Scientist: A tryptophan on a target loop lies against the third helix of this minibinder. The target is a protein kinase domain-containing protein.

Target sequence: MEKLSVNGIEYEIKKLLGKGKGGYSYLAEKDGKEYVVKQIHHEPCSYYQFGNKIQSEINDYKRLSGIGIKMPVMIDVDVDNERIVKEFIDGKTIYDLVLEDNMQQDYIAQVESMCKLLYPANTNIDYFPTNFVVNNGEIFYIDYECNDYMEEWNFENWGIKYWSKTLDFLKYVDEHK

Starting binder: MDFSKMTPEEIEKVRARYIESIMKKLQTDDDEFLEKLKKMTAEQLSELLQYVRFGVGNPEGLL

Predicted structure:
């Protein structure tokens, strides 16, 4: 798969950046600039089906934009093909930094600053460390998924245990090799 | 959350909250799916909600 069209605009696919439960994210290029193109998928899951994923992504982007955390700008949305174009944030994920023993305490402090905006807005994001990229010392939430706040699922009670080589983190790594 | 330290009433409140959160996240009102969730323990619902929200855990055998 060398190209994807988004609302009639062609993007050249450079590589797969990742696959999540709802989509494939590709590094792509157009006119010498790099972007992320996300293809939403509906691959079978014997346990359950997700709802309207493209509309959820649009709604979540609008919600998080109103809160004001650092994240990629959503550039284009092709509802019929279920494709999204967003800014490419160039850098390593927190997940990779933890794996490589290059994690910095400052990055935890930056997410805690995001939480100071999120929690009063009754909002949690997906705090799993693959969703965060560091570019020039600044951390970005590179997904748009968010949920109503639950204290048990917040950063300090859930997310932070995956931001270092805890047993939970290492178990996840082992299960996803 | 340590369910072993909770009363049955507290567990039922948590189960209801987890079920509501899962149904809302998946954007479904499917009665068959809801009945499957009602048969799960609080621990099983917590594992499923974690998977649905974060992609973490193993949902095998829950449904």
């Amino acid at each position: 798969m060398e190209k994807l069209s988004v609302n009639g605009i062609e993007y050249e696919i450079k590589k797969l950046l990742g696959k999540g439960k709802g989509g494939y994210s590709y590094l792509a290029e157009k006119d010498g600039k790099e972007y992320v193109v996300k293809q939403i998928h509906h691959e079978p899951c014997s346990y359950y089906q997700f709802g309207n994923k493209i509309q959820s992504e649009i709604n979540d982007y609008k919600r998080l934009s109103g809160i004001g955390i650092k994240m990629p700008v959503m550039i284009d949305v092709d509802v019929d093909n279920e494709r999204i174009v967003k800014e490419f944030i160039d850098g390593k994920t927190i997940y990779d930094l933890v794996l490589e023993d290059n994690m910095q305490q400052d990055y935890i402090a930056q997410v805690e600053s995001m939480c100071k905006l999120l929690y009063p807005a009754n909002t949690n994001i997906d705090y799993f460390p693959t969703n965060f990229v560091v570019n020039n010392g600044e951390i970005f939430y590179i997904d748009y998924e968010c949920n109503d706040y639950m204290e048990e699922w917040n950063f300090e009670n859930w997310g932070i245990k995956y931001w270092s080589k805890t047993l939970d983190f290492l178990k996840y790594v082992d299960e996803h090799k | 959350m340590d369910f072993s330290k909770m009363t049955p009433e507290e567990i039922e409140k948590v189960r209801a909250r987890y079920i509501e959160s899962i149904m809302k996240k998946l954007q479904t009102d499917d009665d068959e799916f809801l009945e499957k969730l009602k048969k799960m323990t609080a621990e099983q619902l917590s594992e499923l909600l974690q998977y649905v929200r974060f992609g973490v855990g193993n949902p095998e055998g829950l449904l």

Colleague: That is the target's Trp153, touched by the binder's Leu49, Gln50 and Phe54. None of these binders has been made or assayed, so structures and outcomes alike are computed.

Scientist: Does Glu60→Asp compromise binding relative to the starting design?

Colleague: No, it is predicted to match it. This binder loop residue grazes target Tyr47 as glutamate and target Ser46 as aspartate, so there seems little to lose. The starting design remains the current lead.

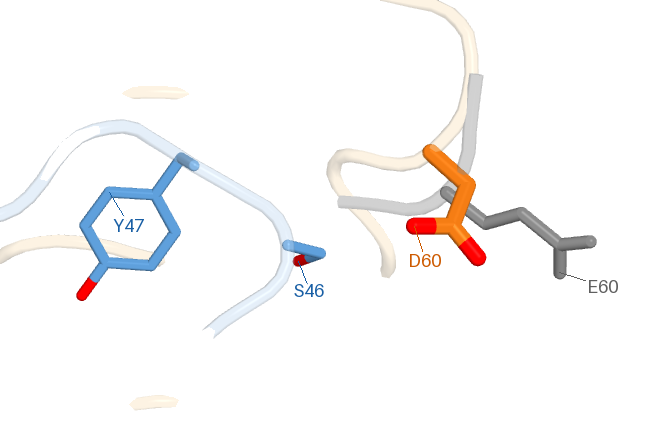
Glu60→Asp near target Ser46 and Tyr47, with the old side chain gray, the new one orange and target residues blue. These views use one predicted model apiece and draw its polar contacts as dashes; a bond that most other predictions lack is treated as absent in the text.

Scientist: Does Gly61→Trp, next along that loop, weaken or strengthen the grip?

Colleague: Neither, the predicted grip is essentially unchanged. Neither residue makes lasting contact with the target, so the big ring finds no use. Binder Lys25 stops packing against target Glu145, without evident cost. We keep glycine.

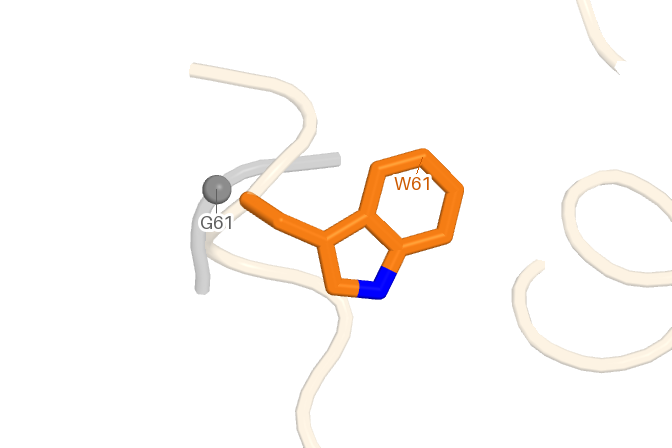
Gly61→Trp, with no target residue close enough to draw.

Scientist: Would you expect Gln50→Val, in the third helix, to destabilise the complex?

Colleague: Yes, I would expect that. Glutamine lies against target Trp153 and Trp158 and hydrogen-bonds to the latter. Valine touches both rings but has no polar group, and the missing bond may contribute to the drop. Glutamine stays.

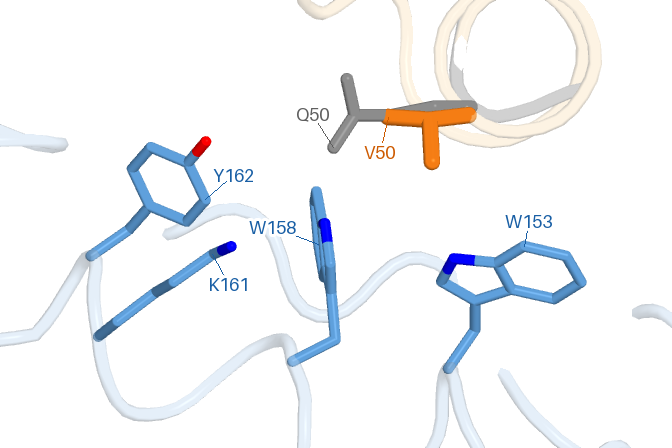
Gln50→Val beside target Trp153 and Trp158.

Scientist: Is the binder worse after Tyr18→Met, in the first helix?

Colleague: Yes, it is predicted to bind worse. Tyrosine rests on target Met150 and Glu152 and hydrogen-bonds to the glutamate. Methionine only brushes Met150, probably because a flexible chain replaces neither the broad ring nor its hydroxyl. The current lead stands.

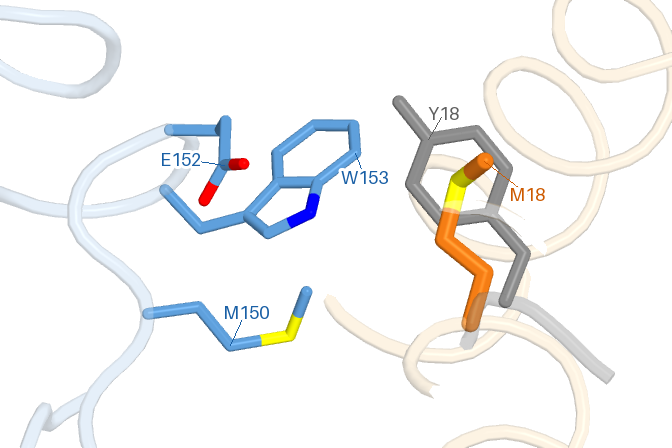
Tyr18→Met beside target Met150, Glu152 and Trp153.

Scientist: Is binding preserved in the Phe54→Trp variant?

Colleague: No, predicted binding is reduced. This third-helix phenylalanine sits against target Asp126, Trp153 and Trp158. Tryptophan keeps those neighbours and adds target Ile125, so the contacts don't explain the drop. Perhaps the larger ring fits less comfortably. We keep phenylalanine.

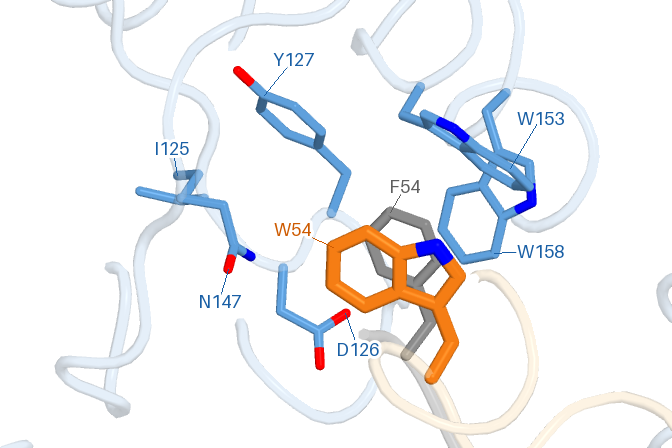
Phe54→Trp among target Ile125, Asp126, Trp153 and Trp158.

Scientist: Can I order Gln50→Tyr without worrying about losing binding?

Colleague: No, predicted binding drops. Tyrosine retains both tryptophan contacts and the hydrogen bond to target Trp158, so that bond alone is insufficient. Despite some gains elsewhere, binder Val56 loses target Phe128 and Trp158, and binder Lys25 its packing on target Glu145. The ring may disturb the surrounding fit, and glutamine stays.

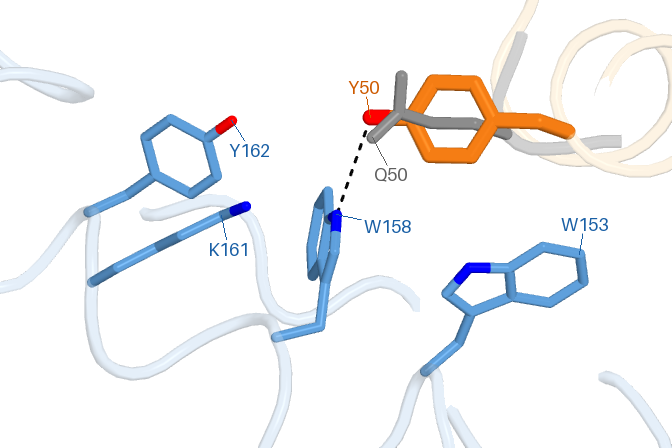
Gln50→Tyr beside target Trp153 and Trp158.

Scientist: Does Leu26→Ala, at the end of the first helix, compromise binding?

Colleague: No, it's a predicted improvement. Leucine lies against target Tyr48 and Phe50. Alanine touches target Gln49 instead and keeps the backbone hydrogen bond to target Gly51. Binder Lys25 now reaches target Tyr48, and binder Arg53 reaches target Met150 and Trp153, suggesting that the surfaces settle together differently. This becomes the current lead.

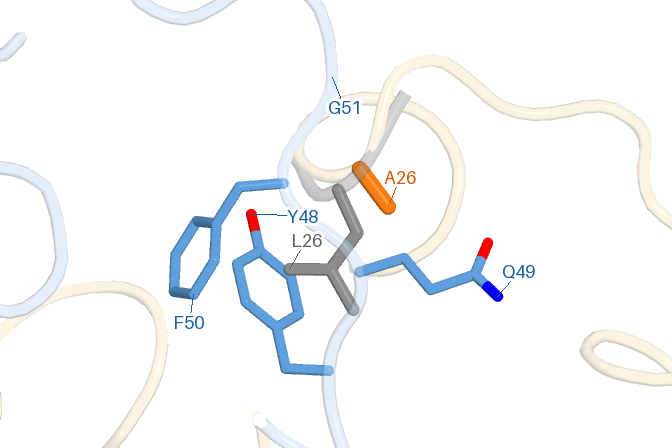
Leu26→Ala beside target Tyr48, Gln49, Phe50 and Gly51.

Scientist: Does Ala26→Thr weaken or strengthen the grip?

Colleague: It weakens the predicted grip. The backbone bond to target Gly51 survives, but the packing on target Gln49 goes, as does binder Lys25's contact with target Tyr48. Threonine branches right beside the backbone, which may be awkward in this helical position. We keep alanine.

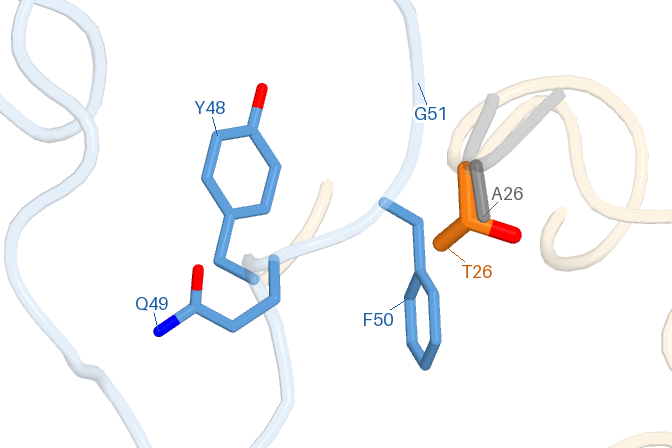
Ala26→Thr beside target Tyr48, Gln49 and Gly51.

Scientist: Would you expect Phe54→Tyr to destabilise the complex?

Colleague: Yes, the modelled complex is less stable. Tyrosine keeps phenylalanine's contacts, adds target Tyr127 and hydrogen-bonds to the backbone of target Trp153. Again, the contacts don't account for the loss. Both larger, more polar rings fare worse, so I infer that this spot suits plain phenylalanine, which stays.

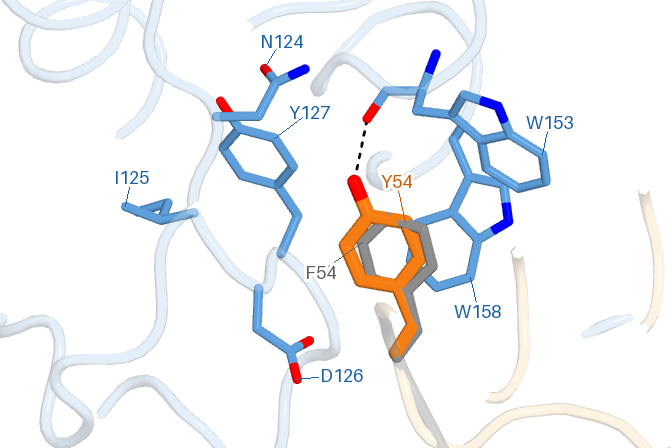
Phe54→Tyr among target Asp126, Tyr127, Trp153 and Trp158.

Scientist: Is the binder worse after Ala26→Lys?

Colleague: No, it is predicted to bind better. Lysine keeps the backbone bond to target Gly51, packs against target Tyr48 in place of binder Lys25, and adds hydrogen bonds to Tyr48 and the backbone of target Gln49. Binder Ile22 also bonds to that tyrosine, and binder Tyr18 reaches target Trp153. Small size is evidently not required at position 26, and a slender chain with a polar tip may suit this loop. This is now the current lead.

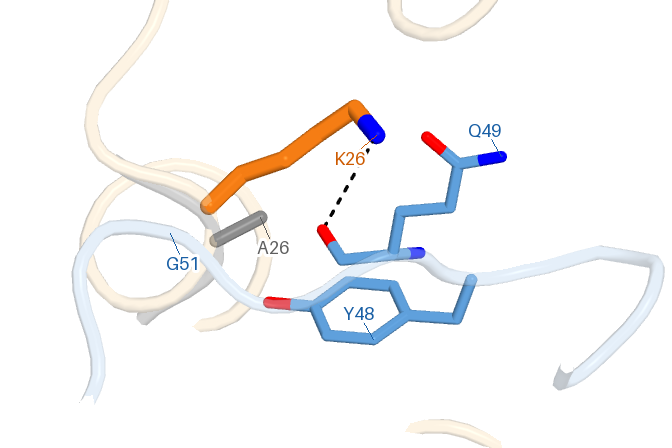
Ala26→Lys beside target Tyr48, Gln49 and Gly51.

Scientist: Is binding preserved with Phe33→Lys, in the second helix?

Colleague: No, predicted binding falls sharply. Phenylalanine lies against target Tyr47 and Tyr48, while lysine makes no lasting contact. Binder Lys26 also loses its bond to target Gln49, and binder Leu48 loses target Tyr47. The ring probably supports this whole hydrophobic patch, so we keep it.

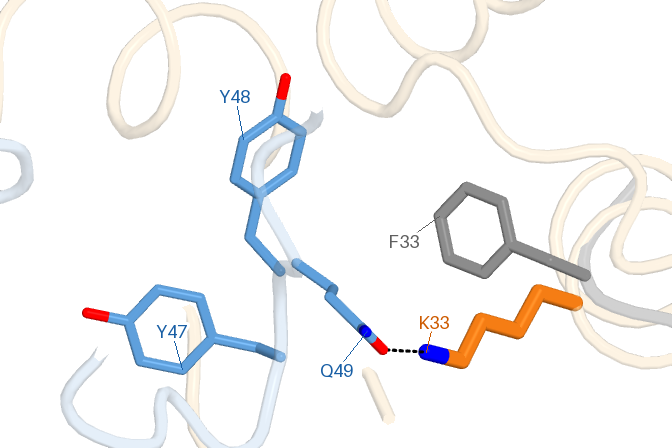
Phe33→Lys near target Tyr47, Tyr48 and Gln49.

Scientist: Can I order Tyr18→Asn, Met40→Leu and Glu60→Ser together without losing binding?

Colleague: No, binding is expected to drop. Asparagine merely grazes target Met150, giving up tyrosine's contacts with target Glu152 and Trp153. Loop position 40 stays clear of the target, and serine packs against target Tyr47, though binder Leu48 loses that contact. Losing the tyrosine is a plausible cause, but isn't isolated here. None is carried forward.

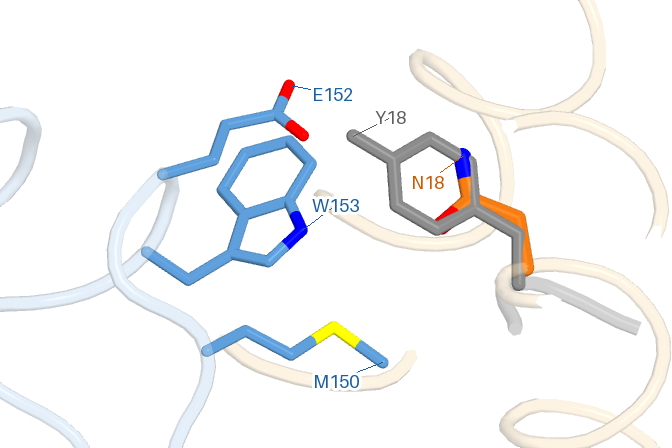
Tyr18→Asn near target Met150, Glu152 and Trp153.

Scientist: Does combining Arg17→Ala, Lys24→Met and Gly55→Ala compromise binding?

Colleague: Yes, severely in the prediction, and the binder can no longer be placed reliably. In the current lead's first helix, Arg17 rests on target Met150 and Lys24 forms a salt bridge with target Asp148, while the loop residue Gly55 brushes target Lys21. Removing positive charges near an acidic surface could hurt, as could restricting a flexible glycine, but I can't separate them. All are dropped.

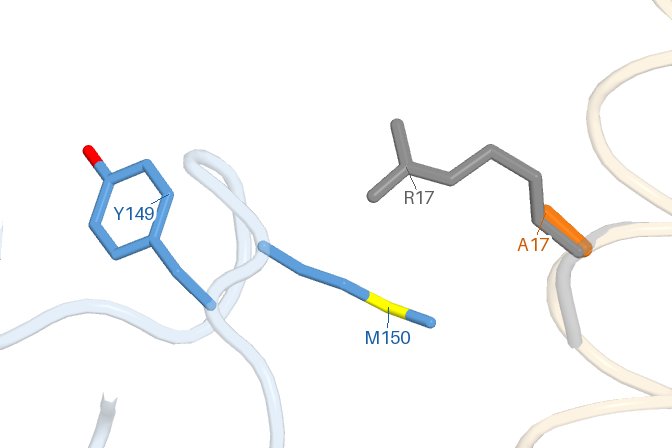
Arg17→Ala near target Tyr149 and Met150, with the variant laid onto the earlier design's pose.

Scientist: Do Lys26→Asn, Ser46→Ala and Arg53→Trp together weaken or strengthen the grip?

Colleague: They strengthen the predicted grip. Asparagine keeps the packing on target Tyr48 and the bond to target Gln49's backbone, though bonds to Tyr48 and target Gly51 go. In the third helix, alanine packs against target Trp153, which serine only grazed. Tryptophan covers target Asn147, Met150 and Trp153 as arginine did, exchanging a bond to target Asp148's backbone for one to Asn147. Binder Tyr18 gains a hydrogen bond to target Trp153, while binder Ile22 loses target Tyr48.

Better nonpolar packing around the target tryptophan may help, but no single replacement can take the credit. All three enter the current lead.

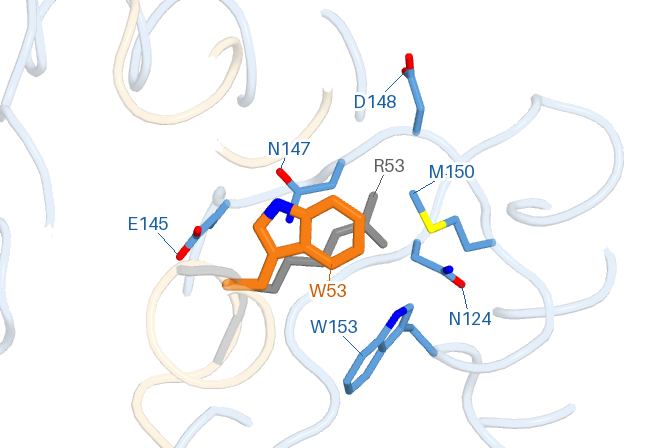
Arg53→Trp beside target Asn147, Asp148, Met150 and Trp153.

Scientist: Would you expect Tyr18→Asp, Trp53→Leu and Glu60→Ser together to destabilise the complex?

Colleague: Yes, that is the prediction. Aspartate loses all of tyrosine's contacts and puts negative charge near target Glu152. Leucine keeps target Asn147 and Trp153, but loses the hydrogen bond and target Met150. Serine makes no lasting contact, and binder Ala46 loses target Trp153. Removing two rings from one patch probably matters, in unknown shares. The current lead stands.

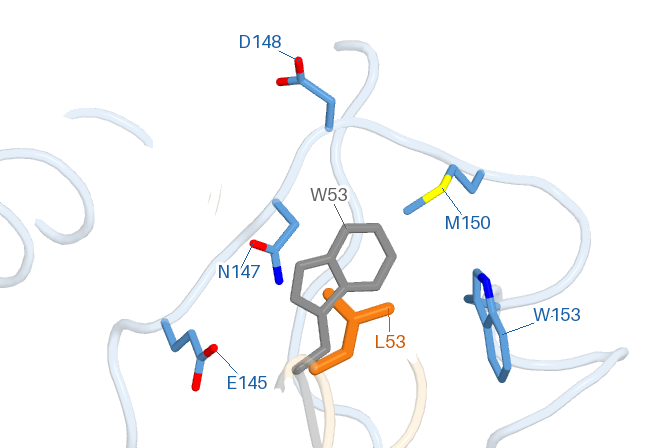
Trp53→Leu beside target Asn147, Met150 and Trp153.

Scientist: Is the binder worse after Leu63→Phe, at its C-terminus?

Colleague: No, it is predicted to bind about the same. Both side chains rest on target Tyr47, so either hydrophobic shape seems adequate. Leucine stays.

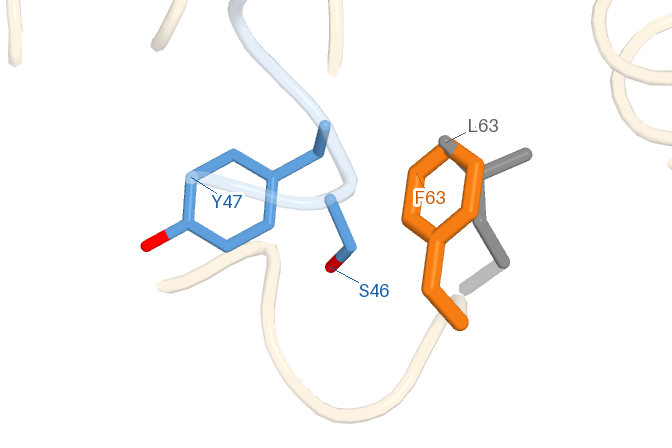
Leu63→Phe beside target Ser46 and Tyr47.

Scientist: Is binding preserved in the variant with Tyr18→Lys, Gln50→Glu and Tyr51→Asp?

Colleague: No, predicted binding is greatly reduced. Lysine forms a salt bridge with target Glu152 but loses the ring's packing. Glutamate still bonds to target Trp158 without packing against it, and aspartate, in the third helix, keeps target Tyr47 but loses target Lys21. The binder shifts, gaining contacts with target Phe50 while its Ala46 and Leu49 leave target Trp153. Together, these charges seem poor substitutes on an aromatic surface, and none is kept.

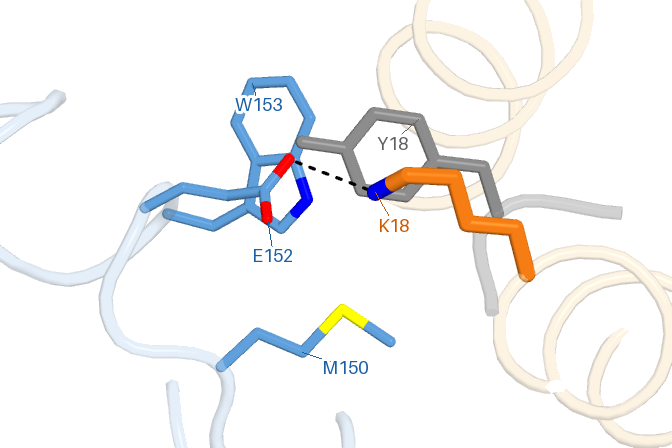
Tyr18→Lys near target Met150, Glu152 and Trp153.

Scientist: Can I order Tyr18→Phe, Pro59→Lys and Glu60→Asp together without losing binding?

Colleague: No, predicted binding declines. Phenylalanine still packs against target Met150 and Trp153 but loses target Glu152 and both hydrogen bonds. Binder Arg17 also leaves target Met150. In the loop, lysine keeps proline's contact with target Tyr47, and both new residues add backbone bonds to it. The aspartate was neutral alone in the starting design, so I suspect the missing hydroxyl or the lost rigidity of proline. The current lead stays.

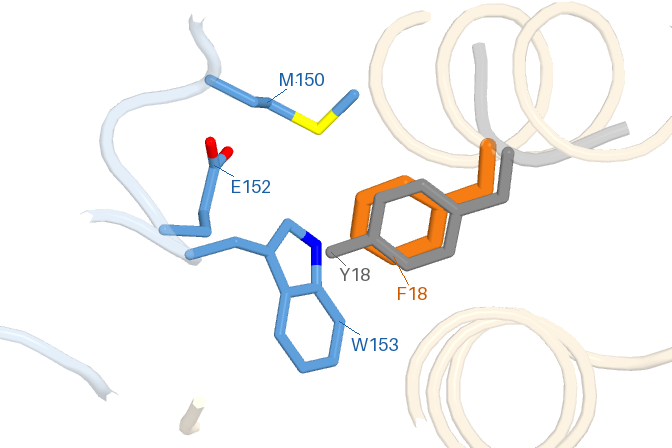
Tyr18→Phe beside target Met150, Glu152 and Trp153.

Scientist: Which design is best overall?

Colleague: The one carrying Leu26→Asn, Ser46→Ala and Arg53→Trp relative to the start. It is predicted to bind far better than the starting design, with a confidently modelled interface.

Final binder: MDFSKMTPEEIEKVRARYIESIMKKNQTDDDEFLEKLKKMTAEQLAELLQYVWFGVGNPEGLL

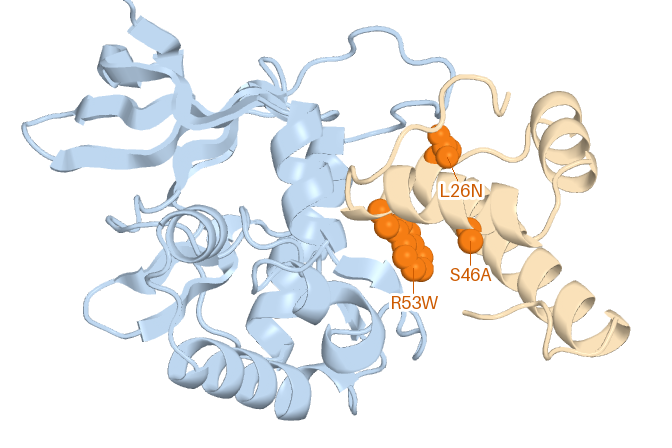
The final complex, with the target pale blue, the binder pale orange and side chains that differ from the start as orange spheres.

Scientist: What does this target want from a binder?

Colleague: The predictions favor close packing around target Met150, Trp153 and Trp158. On the binder, that means Tyr18 with its ring and hydroxyl, Gln50 and Phe54, plus Ala46 and Trp53, whose support comes only from combined replacements. The target's Tyr47–Gly51 loop favors aromatic Phe33 and a residue at binder position 26 that can bond to its backbone, such as lysine or asparagine. Arg17 and Lys24 complement target Glu152 and Asp148, and are worth retaining along with Gly55 and Tyr51, though none is varied alone.

The predictions argue against threonine at binder position 26, lysine at 33, valine or tyrosine at 50, larger rings at 54, and giving up Tyr18. The single replacements at 60, 61 and 63 offer no predicted gain.